Client: The target is an ester cyclase from Actinomycetota: MSEDNKRLVRRALEEMYGQGDVALADEVVHADFVDHEPGHPSGPTGAESVKQTVQRLRSSFGDLRFDVQDEIAEGDKVVQRVIMSGRHTGPLMGSEPTGREFAVRHVYIWRIAEGKIVEHWGIRDDLGHLHQLGLLGASG

The starting minibinder is: MSEAERRRTIAEEPAQRLMRIGARSNKSEAEQRQVIADFLQAVAAGEELNMATFRRFLRRFLS

Computed backbone of the complex, before any changes:
Amino acid sequence: MSEDNKRLVRRALEEMYGQGDVALADEVVHADFVDHEPGHPSGPTGAESVKQTVQRLRSSFGDLRFDVQDEIAEGDKVVQRVIMSGRHTGPLMGSEPTGREFAVRHVYIWRIAEGKIVEHWGIRDDLGHLHQLGLLGASG
Amino acid sequence: MSEAERRRTIAEEPAQRLMRIGARSNKSEAEQRQVIADFLQAVAAGEELNMATFRRFLRRFLS
């Protein structure tokens, strides 16, 4: 159970998000999947939510990689401490790509039901990411 | 897709980043909600979505 859950979320993170295998979402993402960090009140749920996220990430970032540093499973949850790395190769919030590399520390929490990913919470270093990309500006 | 729908769609990712940043700030929940509401209203009213616009609202969490 816990080991199966770890394998599932590791595969999802590395293959689906990291390598862009969006078809995997149809296999491993629950129909009721919700991303709480942050959710979109009128956005898609289920596999479509994941596919949109993967597409957005990969449209902005090349060489996208998720390196799992720690992974803890208990009950129906898996927690991952992750380094997300890549290069700013595409548009981001109206900014032209900077070409800068980044490596930021995140924590992801997944809930699994019926052998599928059904919920996600994330603690993401948004300010560190924008800082590494040079997008925060000096005093503005 | 209508222009209003398009504006809401392109504002989703920046709004999500602002919400995550605001939740980690020392601002109250009411202040956090106000910053997000003001951002979404500005974009809906036709303000160009770019880094300058994003930074203007971001600074409200950093001050």

Consultant: Every structure and every change in binding discussed here is a computed prediction, not a measurement.

Client: The first mutant is E13A/F54M. Binder E13 grazes target L92 and M93, while binder F54 rests against target M93 and L130. Is binding up, down or flat?

Consultant: Down, by prediction, so the starting design remains the template, the best design so far. The mutant has no reliable pose. Losing an aromatic ring against two nonpolar side chains may be costly, but the mutations cannot be judged separately.

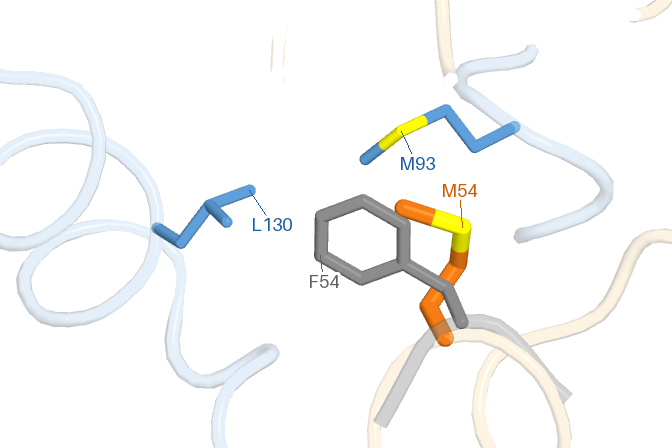
F54M is laid onto the template's pose beside target M93 and L130, with the old side chain gray, the new one orange and target residues blue. Here and below, any dashes link polar atoms that lie close in one sampled model; the discussion ignores those that don't recur across predictions.

Client: In R17I/L49R/F54M, binder R17 touches target M93 and forms a salt bridge with D126, and binder loop residue L49 brushes target M93 and G94. Gain, loss or neutral?

Consultant: A predicted loss, with no dependable placement. Isoleucine cannot keep the salt bridge and the F54 ring is missing again, so either could contribute.

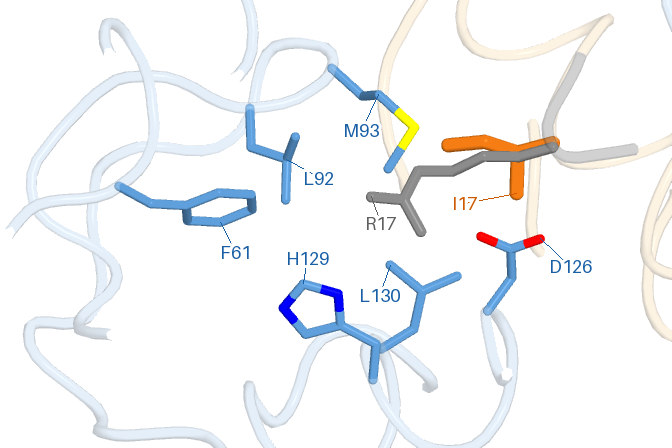
R17I is shown with target M93, D126 and L130.

Client: Binder R20 lies against target E37 and the like-charged R124, and pairs with D126. Binder L62 just reaches target L127. Is R20V/L62V tolerated?

Consultant: No, predicted affinity is lost. The pose is uncertain, but a short, uncharged valine presumably cannot replace arginine's reach to target D126.

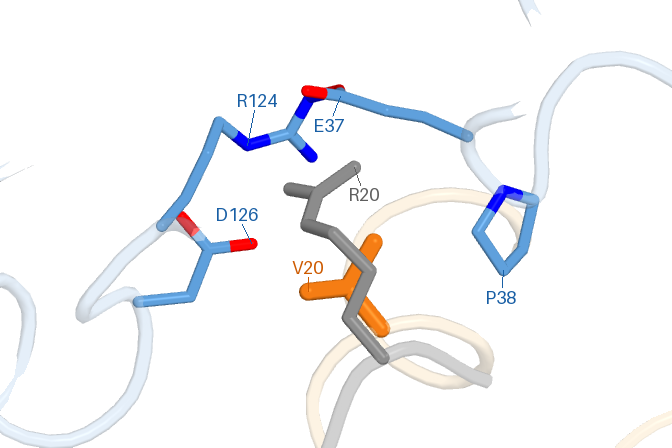
R20V is shown with target E37, P38, R124 and D126.

Client: Binder E12 packs and hydrogen-bonds with target H40 and forms a salt bridge with R56. Binder R24 hydrogen-bonds to the backbone of target R124. Would E12R/R24K hurt binding?

Consultant: No real effect is predicted, and the template stays. K24 keeps the backbone bond, while R12 makes no lasting contact. Binder E13 and M19 now meet target R56 and G39, respectively, which may compensate.

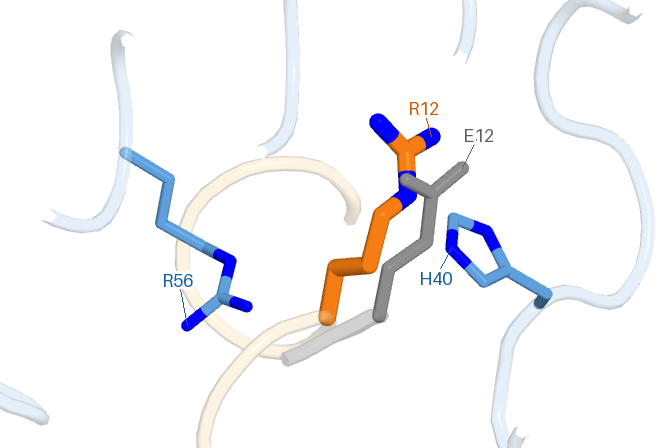
E12R is shown with target H40 and R56.

Client: R20D/F54W changes the binder's arginine at target D126 and its ring on target M93 and L130. What would you expect that to do to binding?

Consultant: Probably weaken it. No trustworthy pose emerges. Aspartate could be repelled by target E37 and D126, and tryptophan may be too bulky.

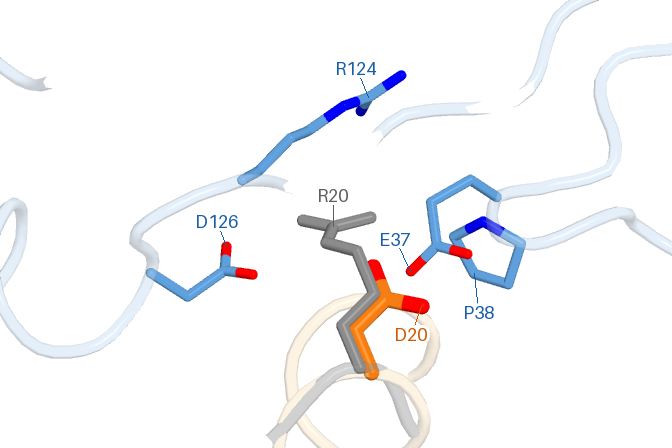
R20D is laid onto the template's pose near target E37, R124 and D126.

Client: E13R/F54N alters two binder residues at target M93, one touching lightly and one packed against it. Up, down or flat?

Consultant: Down in the prediction, with the docking unresolved. Polar asparagine is probably a poor partner for the greasy target residues M93 and L130, though the charge reversal may also matter.

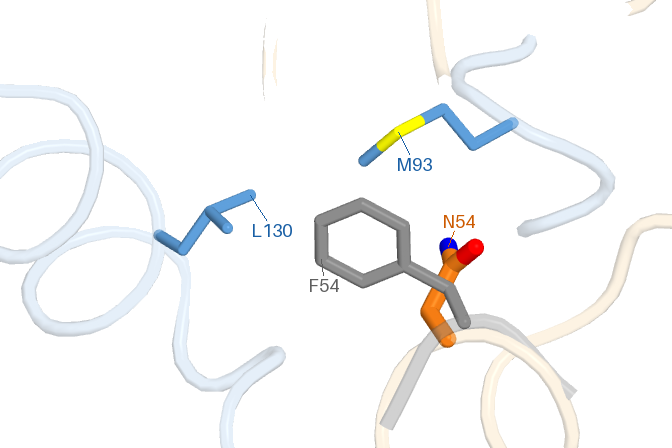
F54N is laid onto the template's pose beside target M93 and L130.

Client: Besides binder E12, E12L/I21A/R55K changes I21, which sits on target D126 and L127, and binder R55, which bonds to the target's L135 backbone and leans on L136. Gain, loss or neutral?

Consultant: A computed loss, without a clear pose. Alanine offers less packing surface, lysine has less reach, and leucine cannot form a salt bridge, so the cost may be shared.

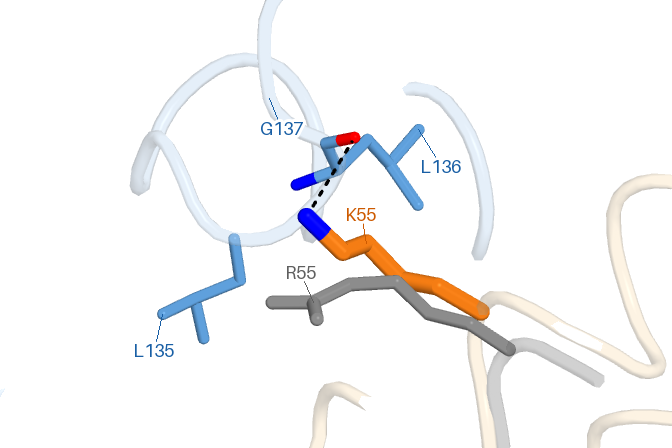
R55K is shown with target L135, L136 and G137.

Client: Binder R20 pairs with target D126, and binder loop residue N50 skims target M93. Is R20E/N50S tolerated without loss of affinity?

Consultant: No, affinity is expected to fall. The new contacts are uncertain, but glutamate, like aspartate, would bring a negative charge near two acidic target residues.

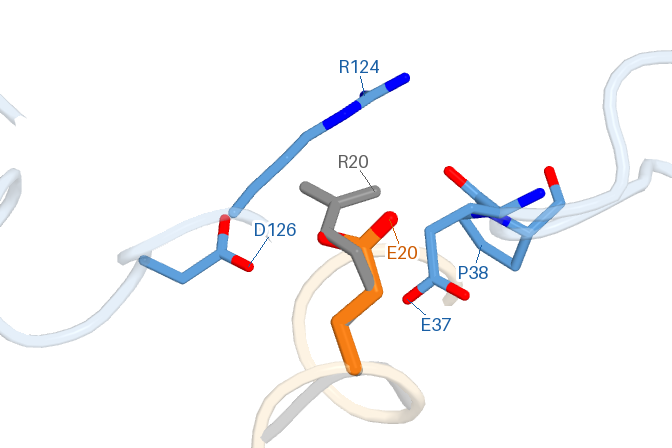
R20E is laid onto the template's pose near target E37, R124 and D126.

Client: Would P14Y/R20A/M51K hurt? Along with R20, it replaces binder P14, on target M93, and binder M51, nestled against target M93, S95 and L135.

Consultant: Yes, it is predicted to hurt, and no firm pose results. Alanine gives up the salt bridge, and lysine may push a charge into a mostly nonpolar patch.

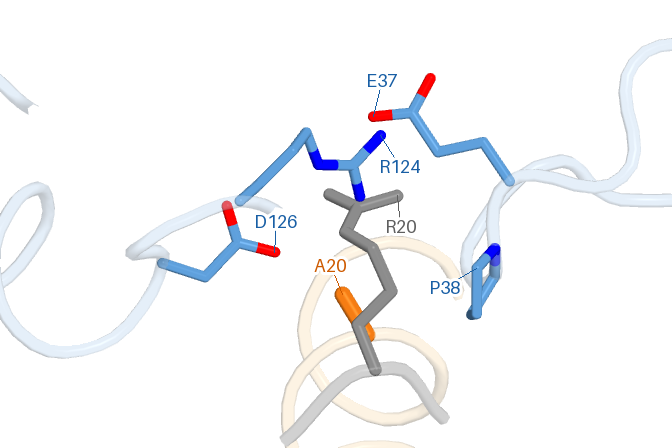
R20A is shown with target E37, P38, R124 and D126.

Client: R24P/F54V/R59I changes the binder's link to the target R124 backbone, its ring on target M93 and L130, and R59, which grazes target S139. What should happen to binding?

Consultant: It probably weakens. With no reliable structure, I can only infer that proline disturbs the binder's first helix or that valine underfills the ring's space.

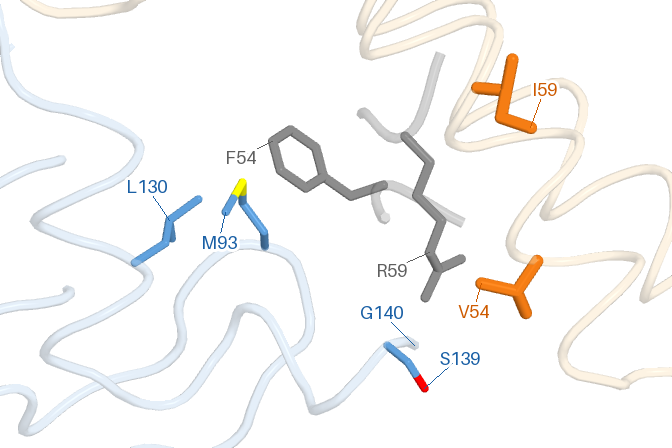
F54V and R59I are laid onto the template's pose with target M93, L130 and S139.

Client: Binder R17 pairs with target D126, binder L58 rests on target L127, and binder R59 brushes target S139. Is R17E/L58M/R59Y up, down or flat?

Consultant: Predicted binding is down, and the placement is unclear. Turning an attraction to target D126 into a repulsion is a plausible cause.

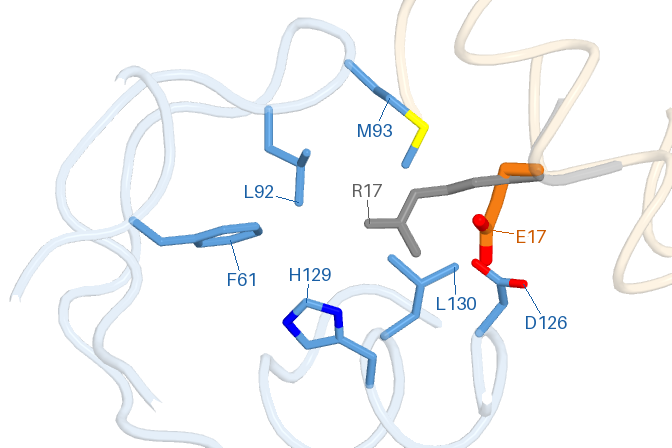
R17E is laid onto the template's pose near target M93, D126 and L130.

Client: E12I/E13Q removes two binder charges, one at target H40 and R56, the other at the edge of L92 and M93. Gain, loss or neutral?

Consultant: A modelled loss, with no settled pose. E12R/R24K gives up E12's contacts at no apparent cost, so those contacts alone do not explain this.

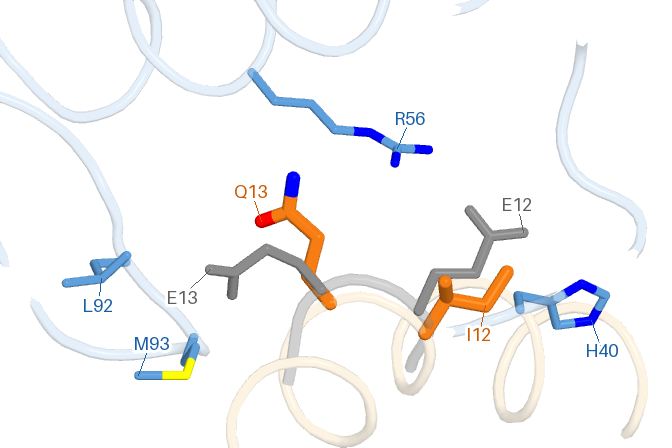
E12I and E13Q are shown with target H40, R56, L92 and M93.

Client: Binder R17 touches target M93 and pairs with D126, while binder R60 has no stable contact. Is R17M/R60P tolerated?

Consultant: Yes, and predicted affinity even improves, so both mutations enter the template. M17 lies against target M93, D126 and L130. Binder E12 trades its bonds to target H40 and R56 for contacts with P41 and S42, and binder F54 loses target L130.

Flexible, unbranched methionine may fit this largely nonpolar patch in a way that isoleucine and glutamate cannot. Its effect is not separated from that of R60P, although the proline makes no steady contact.

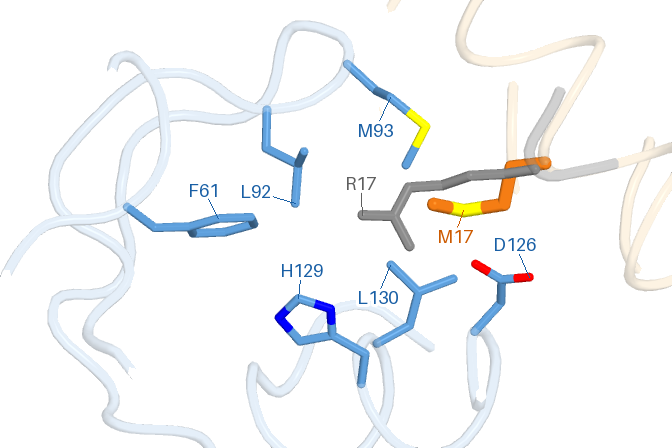
R17M is shown with target M93, D126 and L130.

Client: On that template, what do you expect from P14Q/G22A/F39Y? Binder P14 sits on target M93, while binder G22 and F39 have no persistent target contact.

Consultant: Probably much stronger binding, and this mutant becomes the template. Q14 keeps the packing on target M93 and adds a hydrogen bond to its backbone. Binder I10 now meets target M93 and G94. Binder E12 regains target R56, giving up its packing on H40 and P41 and its bond to the S42 backbone.

Glutamine's amide may anchor the target loop, and replacing proline and glycine may steady the binder's first helix. No single mutation can take the credit.

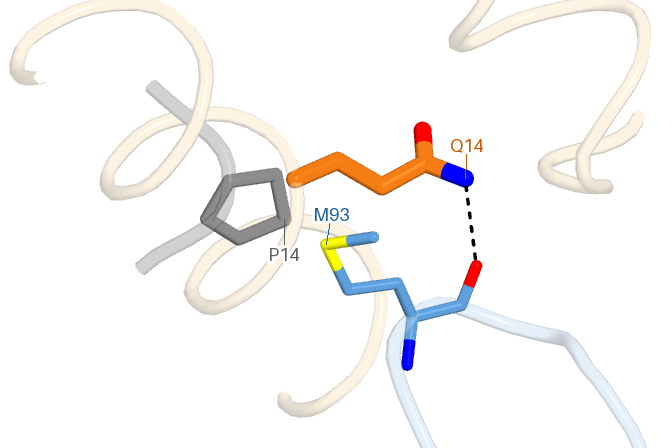
P14Q is shown with target M93.

Client: Binder Q16 now rests on target G39, and binder M51 on target M93, S95 and L135. Is Q16N/M51F up, down or flat?

Consultant: Far down, by prediction. N16 bonds to the target's P38 backbone and touches P41. F51 keeps methionine's partners and adds target L130, but binder F54 loses both M93 and L130. The new ring may crowd out the existing one, so an added contact need not be a net gain.

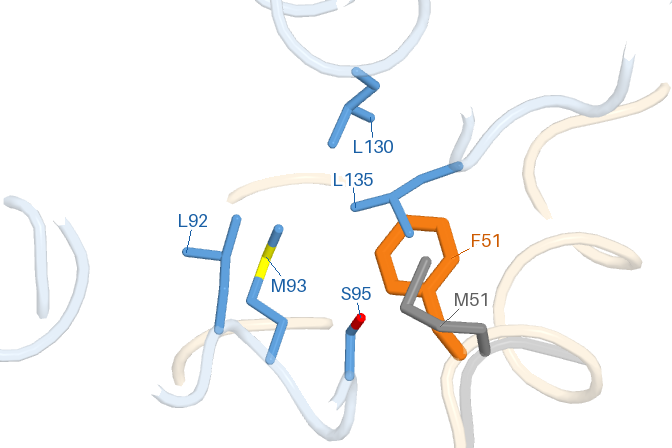
M51F is shown with target M93, S95, L130 and L135.

Client: Binder Q14 holds target M93 by packing and a backbone bond, and binder Q16 touches target G39. Is Q14M/Q16E a gain, a loss or neutral?

Consultant: A large predicted loss. M14 keeps the packing but not the hydrogen bond, while E16 stays on target G39 and adds a salt bridge to R56. That bridge apparently cannot make up for the lost bond, or the added charge carries its own cost.

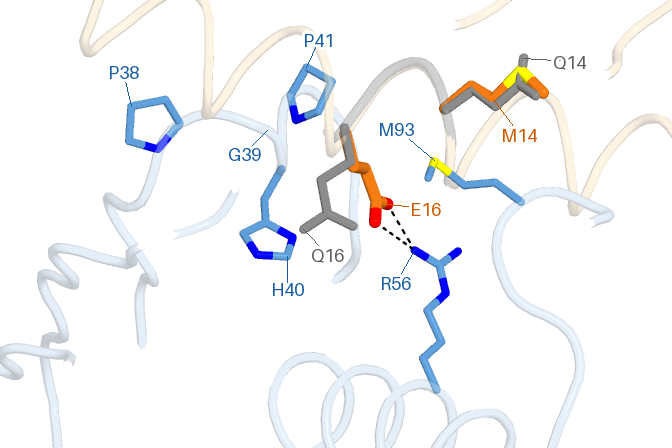
Q14M and Q16E are shown with target G39, R56 and M93.

Client: Binder E13 now lies on target M93 and bonds to its backbone. Binder R24 pairs with target E37 and bonds to the G122 backbone. Is E13L/R24E tolerated?

Consultant: No, computed affinity drops. L13 touches target R56 and M93 without the hydrogen bond, E24 only skims target R124, and binder M17 loses target L130. An acid probably suits neither target E37 nor the nearby backbone carbonyls.

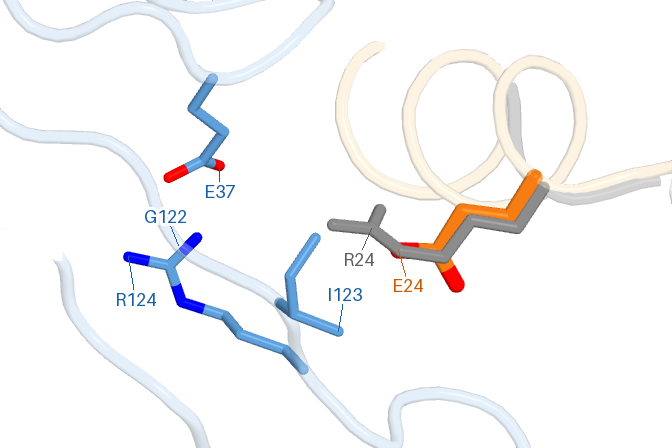
R24E is shown with target E37, G122 and R124.

Client: Binder E12 pairs with target R56, and in this template binder F54 covers both target M93 and L130. Would E12W/F54M hurt?

Consultant: Yes, it is predicted to hurt. W12 lies against target H40 and R56, but M54 hardly reaches target M93. Binder Q16 and M19 leave target G39, and binder R24 moves its backbone bond from target G122 to R124. The new packing seems a poor trade for the ring and the salt bridge.

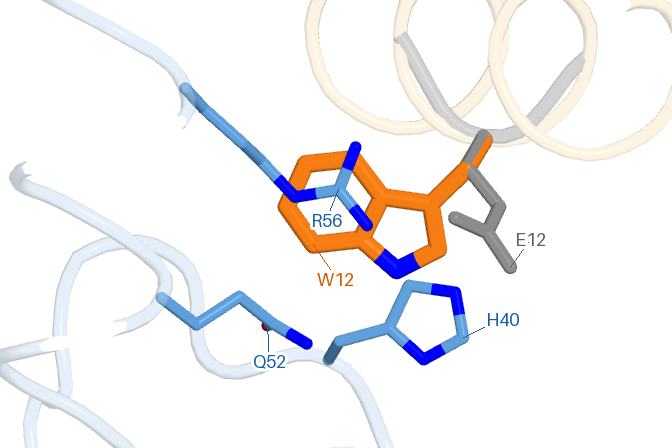
E12W is shown with target H40, Q52 and R56.

Client: What would R8Q/Q14W/Q16E do to binding? Binder R8 has no steady contact, while the two glutamines meet target M93 and G39.

Consultant: Probably weaken it greatly, and no convincing pose emerges. Tryptophan may fail to reproduce glutamine's backbone bond, but Q16E is shared with another large loss and remains a suspect too.

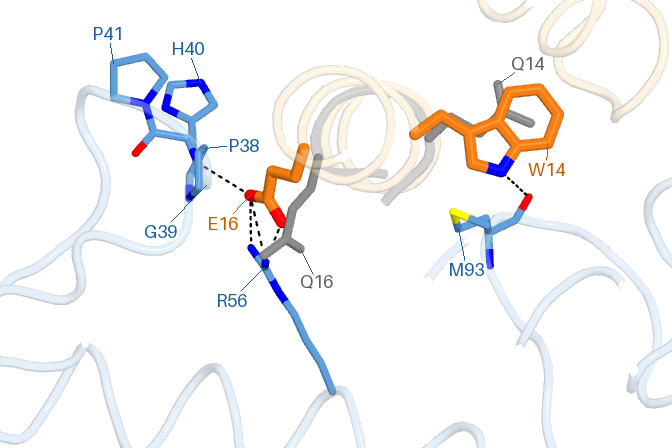
Q14W and Q16E are shown with target G39, R56 and M93.

Client: Which design is best overall?

Consultant: The one carrying P14Q/R17M/G22A/F39Y/R60P. It is predicted to bind far better than the start, with a confidently modelled interface. Its sequence is: MSEAERRRTIAEEQAQMLMRIAARSNKSEAEQRQVIADYLQAVAAGEELNMATFRRFLRPFLS

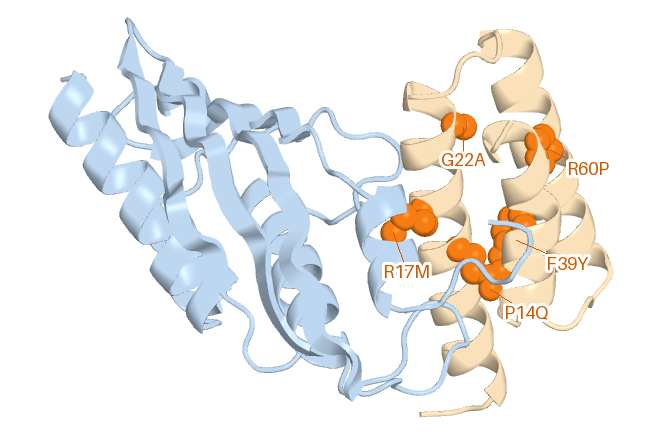
The whole final complex is shown with the target pale blue, the binder pale orange and the side chains that differ from the start as orange spheres.

Client: What does this target want from a binder?

Consultant: The predictions favor nonpolar cover around target M93, L130 and L135, supplied by methionines at binder positions 17 and 51 and phenylalanine at 54. Binder I10 extends that cover, and binder I21 and L62 rest on target L127.

Around this core, they favor polar side chains that reach the target's backbone: binder Q14 and E13 to M93, binder R24 to G122, and binder R55 to L135. They also favor positive charges at binder 20 and 24, facing target D126 and E37, and glutamine at binder 16, against target G39. The salt bridge from binder E12 to target R56 looks more negotiable.

Because mutations always come in groups, each preference is an inference. With that caution, the predictions argue against acids at binder 16, 17, 20 or 24, replacing R20 or F54, lysine or a ring at 51, and large hydrophobic side chains at 14.